# A nanobody against a DUF5640 protein from Methanimicrococcus

The surface covered by this nanobody consisted of exposed β-strands and the loops beside them, on a DUF5640 domain-containing protein from Methanimicrococcus. It mixed hydrophobic side chains with polar groups and accessible backbone. All structures described here were generated by a model, and the effects on binding were predicted from those interfaces rather than measured.

The target sequence was: MFSGCLGNSITGTWKSDDSSATITINKDGTYVASMGVVELKGDWVEDGDNYAFYFQGAKIGSAAFEDKKLRVTLGSGLLNISGTFTKQ

The starting nanobody was: DVQLVESGGGLVQPGGSLRLSCAYSGSISSIYSVDWYRQAPGKERELVAGIPVGDDYDADSTNYADSVKGRFTISRDSAKNTVYLQMNSLKPEDTAVYYCNALRIRRGLFDGYWGQGTQVTVSS

Residues are numbered sequentially along each chain, not by an antibody scheme. The binder's CDR3 lay along the target strand from Val38 to Lys41 and also reached target Phe55 and Gln56. Its framework met target Tyr54, Ala58, Lys59 and Ile60, while CDR1 and CDR2 faced the target loop containing Ser76, Gly77 and Leu78.

Every swap was made in the binder. Each variant was compared with the best design up to that point, called the reference, beginning with the starting nanobody.

## Tyr32Gly and Pro52Val

Tyr32 in CDR1 and Pro52 in CDR2 both rested against target Leu78. Replacing them together with glycine and valine was predicted to diminish binding, and the pair was dropped.

The model could not place this variant on the target with confidence. Losing the aromatic ring and the rigid proline may have loosened both loops around Leu78, but the two effects could not be separated.

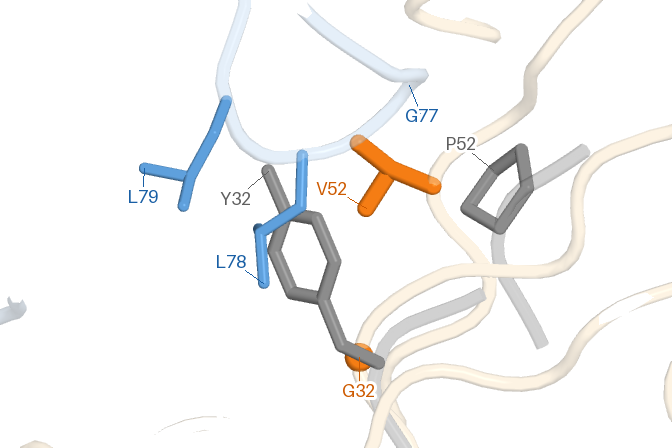
Tyr32Gly and Pro52Val near target Gly77, Leu78 and Leu79, with old side chains in gray, new ones in orange and target residues in blue. Here and below, any dashes link polar atoms that lie close in one sampled model; the discussion ignores those that don't recur across predictions.

## Tyr113Asn

In CDR3, Tyr113 only grazed target Gln56. With asparagine in its place, the variant was about level with the reference by the score and was not kept.

Asn113 made no consistent contact with the target. Binder Trp114 lost its hydrogen bond to Gln56, and the contact with target Ile60 passed from binder Tyr37 to Leu47. The ring at 113 apparently contributed little, as its peripheral position would suggest.

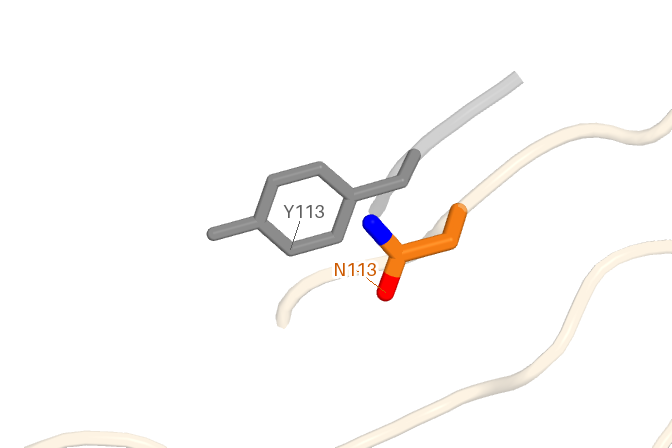
Tyr113Asn, with no target residue near enough to be drawn.

## Gly112Val

The neighbouring Gly112 used its backbone to hydrogen-bond with target Gln56. Swapping it for valine made the nanobody much less likely to bind, by the model, so glycine stayed.

No reliable pose emerged. Valine can in principle make the same backbone bond, so the likelier difficulty was a lack of room, or a backbone conformation that only glycine adopts comfortably.

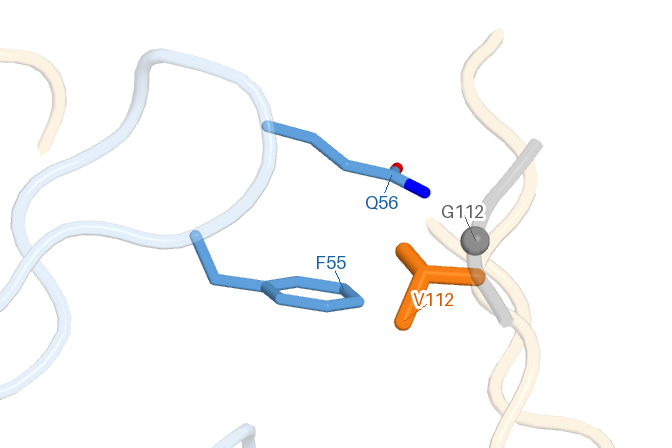
Gly112Val beside target Phe55 and Gln56.

## Gly112His

Histidine, with its flat, polar ring, was next tried in place of the glycine bonded to target Gln56. This variant was far inferior by the score and was discarded.

Its placement on the target was also uncertain. Histidine lacks valine's branching next to the backbone and can make hydrogen bonds of its own, so neither branching nor hydrophobicity alone seemed to explain the sensitivity of this position.

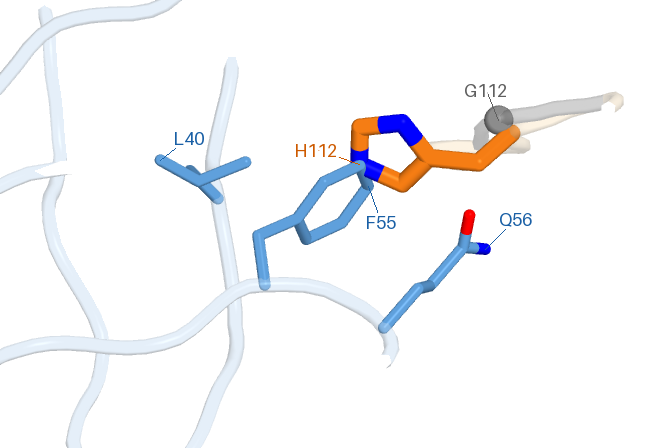
Gly112His laid onto the reference pose, with target Leu40, Phe55 and Gln56.

## Gly50Phe and Asp111Trp

Gly50 in CDR2 lightly brushed target Gly77, and Asp111 in CDR3 hydrogen-bonded to target Gln56. Putting large aromatic residues at both sites was predicted to diminish binding severely, and the reference was unchanged.

The model found no convincing arrangement for the complex. Phenylalanine may have crowded the target loop, while tryptophan replaced a small hydrogen-bond acceptor with a bulky ring system. Either or both could have been responsible.

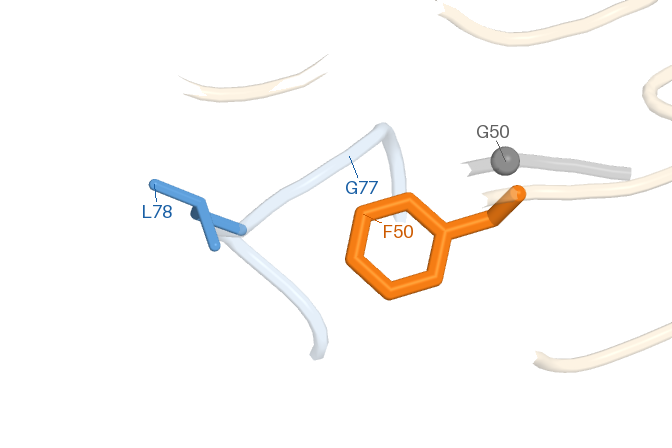
Gly50Phe, one of the two swaps, near target Gly77 and Leu78.

## Ser33Ala

Ser33 in CDR1 had no persistent contact with the target. Removing its hydroxyl to give alanine was predicted to boost binding, and this variant became the reference.

Ala33 settled against target Gly77 and Leu78, and binder Pro52 also came onto Gly77. Binder Asp35 exchanged its hydrogen bond to Ser76 for a packing contact, and Leu47 replaced Tyr37 against target Ile60. A methyl group probably suited this close, nonpolar approach better than a hydroxyl, which would have had to shed water without an obvious new partner.

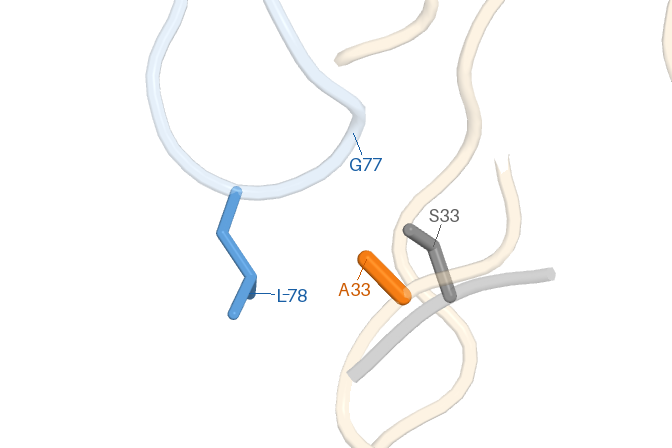
Ser33Ala facing target Gly77 and Leu78.

## Tyr32Glu

With Ala33 in place, Tyr32 still leaned on target Leu78. Changing it to glutamate left predicted binding essentially unchanged, and the swap was not adopted here.

Glu32 kept the Leu78 contact, presumably through the methylene groups below its carboxylate. Elsewhere, binder Asp111 lost its hydrogen bond to Gln56. An aromatic ring did not appear necessary for meeting Leu78.

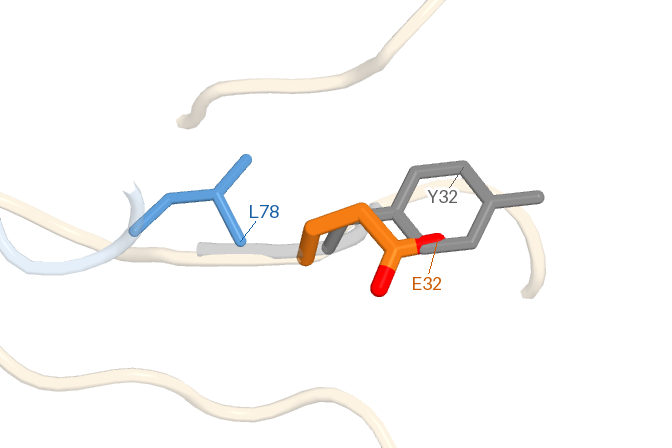
Tyr32Glu next to target Leu78.

## Pro52Leu

Pro52 of CDR2 now sat against target Gly77. The leucine variant at this position was much less likely to bind, by the model, and proline was retained.

There was no dependable pose to inspect. Leucine reaches farther than proline and does not restrain the backbone, so it may have crowded the target loop or altered the shape of CDR2. The result also suggested that the swap at 52 could have contributed to the earlier loss with Tyr32Gly and Pro52Val.

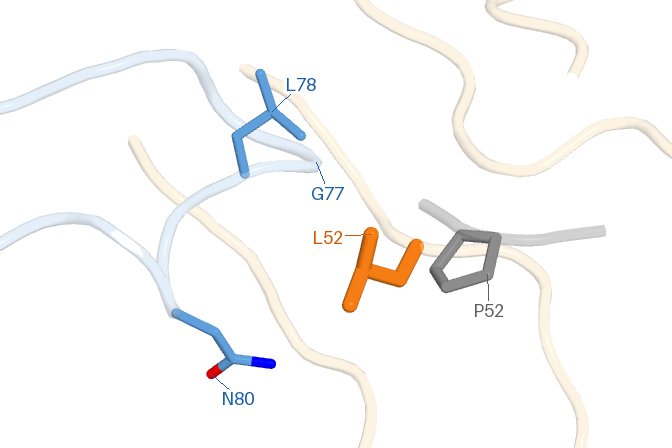
Pro52Leu near target Gly77, Leu78 and Asn80.

## Phe110Ile

Phe110 in CDR3 lay in a hydrophobic patch formed by target Val38, Leu40, Phe55, Leu78 and Leu79, while its backbone bonded to that of target Glu39. The score barely distinguished the isoleucine variant from the reference, which stayed as it was.

Ile110 kept the backbone bond and the contacts with Val38 and Leu40, but no longer reached the other three residues. Binder Leu47 also lost its hold on target Lys59 and Ile60, and Tyr37 returned to Ile60. A smaller hydrophobic residue seemed sufficient, perhaps because the pairing with the target strand survived.

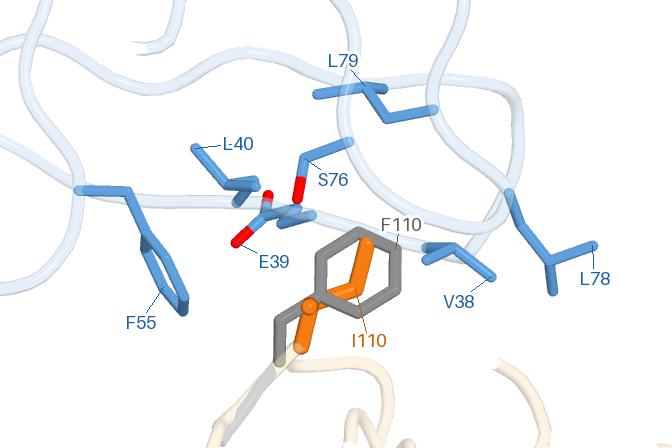
Phe110Ile among target Val38, Glu39, Leu40, Phe55, Ser76, Leu78 and Leu79.

## Gly112Asp

Aspartate placed a short, charged side chain on Gly112, the CDR3 residue whose backbone bonded to target Gln56. The prediction was for sharply diminished binding, and the swap was set aside.

Once more the model could not settle on a pose. Hydrophobic, aromatic and acidic replacements had now all fared alike, which pointed to a need for glycine's small size or backbone freedom.

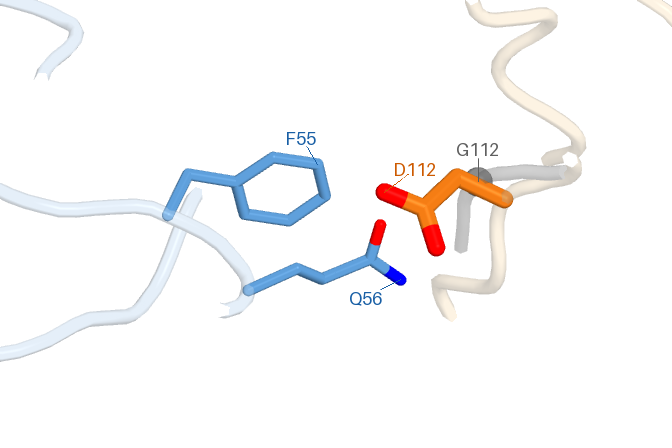
Gly112Asp laid onto the reference pose, with target Phe55 and Gln56.

## Arg104Ile and Phe110Ile

This variant put isoleucine at two CDR3 positions: Arg104, which made no regular target contact, and Phe110, in the hydrophobic patch. It was superior by the score, and both swaps joined Ala33 in the new reference.

Ile104 did not engage the target either. Ile110 touched Val38, Leu40 and Leu79 and kept the backbone bond to Glu39, while a few contacts elsewhere were lost, including that of binder Ala33 with Leu78. The contacts therefore did not explain the gain.

Since Phe110Ile alone had been neutral, the difference came with Arg104Ile, though it may have needed Ile110 as a partner. Isoleucine favors an extended backbone and might have steadied CDR3.

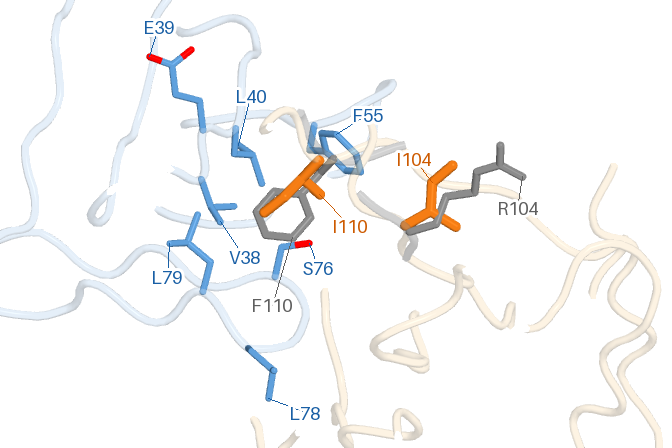
Arg104Ile and Phe110Ile, with target Val38, Glu39, Leu40, Phe55, Ser76, Leu78 and Leu79.

## Ala33Val

In this reference, Ala33 of CDR1 rested on target Gly77. Enlarging it to valine gave a variant that was inferior by the score, so alanine remained.

Val33 still touched Gly77, but binder Asp35 lost its hydrogen bond to the Gly77 backbone, and binder Tyr57 came away from Leu78. The two extra methyl groups may have held the target loop slightly farther off. Taken with the serine result, this suggested a site for something both nonpolar and very small.

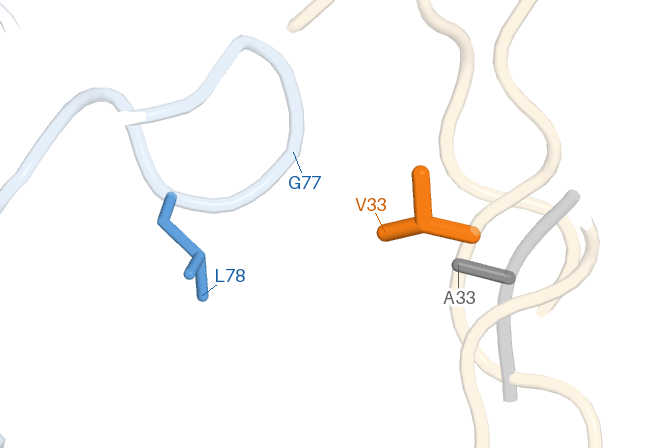
Ala33Val against target Gly77 and Leu78.

## Tyr32Glu with Ile104 and Ile110

Tyr32, still in contact with target Leu78, was again changed to glutamate, now with both CDR3 isoleucines present. This time the swap was predicted to boost binding greatly, and it was carried into the reference.

Glu32 stayed on Leu78, and the changes occurred around it. Binder Ala33 regained Leu78, Asp35 fitted against Ser76, and Leu47 took over Ile60 from Tyr37. Binder Pro52 and Tyr57 both let go of Leu78.

The slimmer side chain may have allowed CDR1 to seat more closely, and no salt bridge appeared to account for the gain. Because the same swap had been neutral earlier, its benefit seemed to depend on the altered CDR3, for reasons the contacts left unclear.

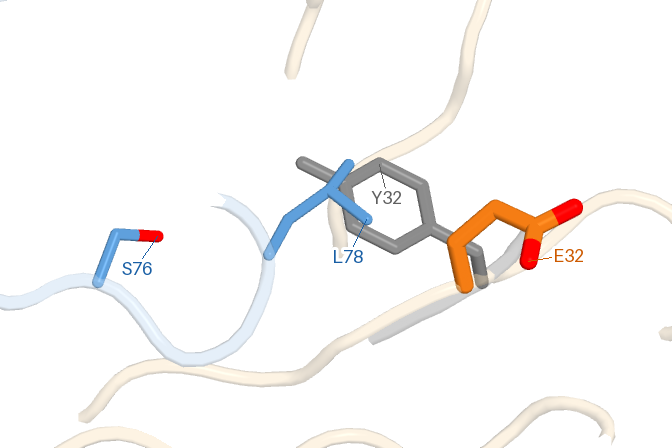
Tyr32Glu near target Ser76 and Leu78.

## Pro52Arg

By this stage Pro52 in CDR2 only skimmed target Gly77. With arginine there, the nanobody was less likely to bind, by the model, and the reference stood.

Arg52 did form hydrogen bonds to the backbone of Gly77 and Leu78, while binder Asn63 shifted from target Asn80 to Ser76. Those bonds may not have repaid the cost of desolvating and ordering a long, charged side chain. Every variant lacking Pro52 had fared worse, consistent with a role for proline in shaping CDR2.

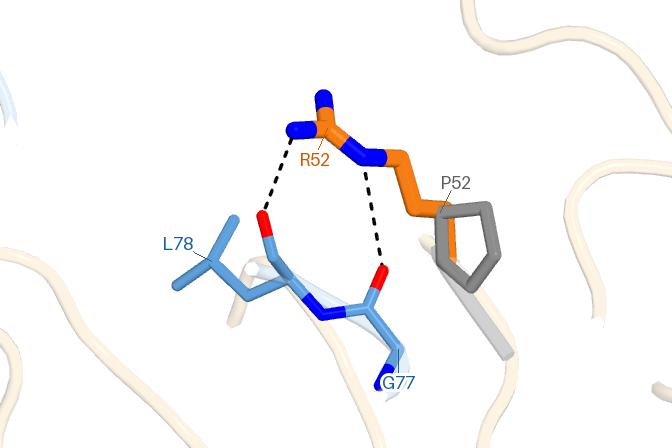
Pro52Arg beside target Gly77 and Leu78.

## Asp35Ala

Asp35 of CDR1 lay against target Ser76 and hydrogen-bonded both to it and to the backbone of Gly77. Cutting it back to alanine left the variant far inferior by the score, and aspartate was kept.

Ala35 made only a faint contact with Ser76, and both hydrogen bonds were gone. Binder Ala33 also lost Gly77, and a new contact between binder Leu103 and Ser76 did not compensate. The carboxylate probably held the target loop in position for its nonpolar neighbours.

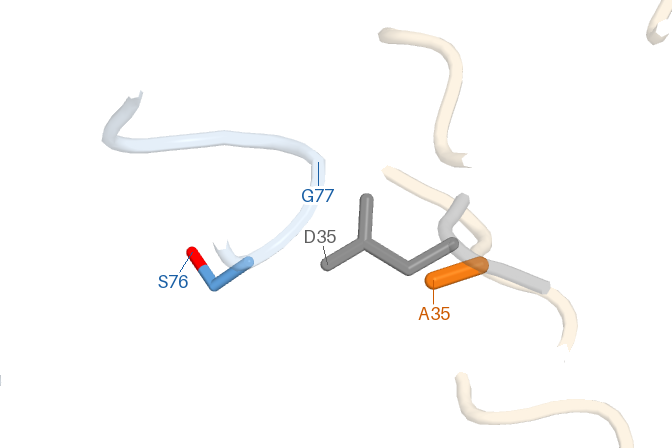
Asp35Ala facing target Ser76 and Gly77.

## Ile105Val

Ile105 in CDR3 contacted both target Val38 and Leu78. Shortening it to valine made no appreciable difference to predicted binding, and the swap was not taken up.

Val105 only just reached the same two residues. The extra carbon of isoleucine thus seemed to add little, perhaps because it lay at the rim of the hydrophobic patch.

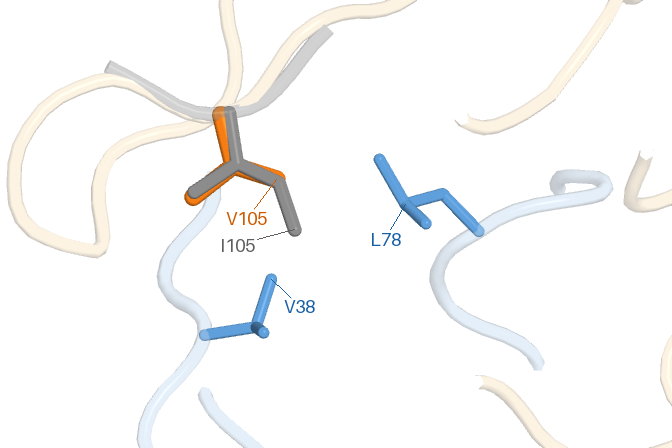
Ile105Val near target Val38 and Leu78.

## The resulting design and what the target favored

The best design carried Tyr32Glu, Ser33Ala, Arg104Ile and Phe110Ile. It was far superior to the starting nanobody by the score, and its interface was modelled with confidence.

Its sequence was: DVQLVESGGGLVQPGGSLRLSCAYSGSISSIEAVDWYRQAPGKERELVAGIPVGDDYDADSTNYADSVKGRFTISRDSAKNTVYLQMNSLKPEDTAVYYCNALIIRRGLIDGYWGQGTQVTVSS

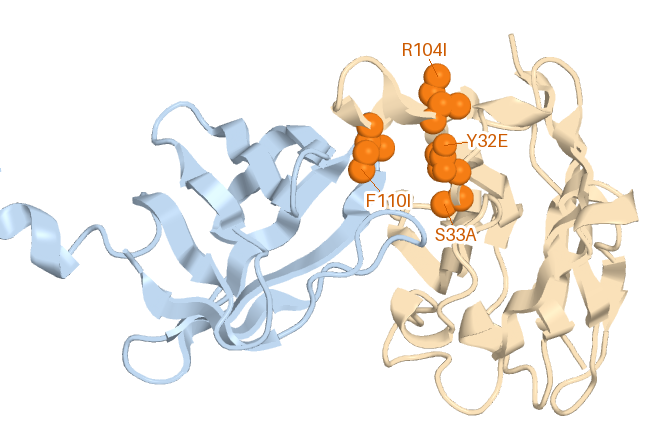
The whole final complex, with the target in pale blue, the binder in pale orange and the side chains that differ from the start as orange spheres.

At the target's Ser76 to Leu78 loop, the predictions favored a close fit with a polar anchor. Binder Asp35 supplied the hydrogen bonds, Ala33 a minimal nonpolar surface, and Pro52 probably the shape of the adjoining CDR2. Glutamate was preferred at 32, but only once CDR3 carried its two new isoleucines.

Along the target strand, the favored designs paired the backbone of binder residues 108 and 110 with Glu39 and filled the neighbouring patch with hydrophobic side chains. Phenylalanine or isoleucine served at 110, and isoleucine or valine at 105. Ile104, paired with Ile110, was favored without touching the target.

Target Gln56 was held by binder Asp111, Gly112 and Trp114, with glycine strongly preferred at 112. Framework residues Tyr37, Glu44, Arg45 and Leu47 covered target Tyr54 and Ala58 to Ile60, although their side chains were never varied.

The predictions argued against adding a side chain at 112, removing the carboxylate at 35, enlarging Ala33, replacing Pro52, or placing large aromatics at 50 and 111 together.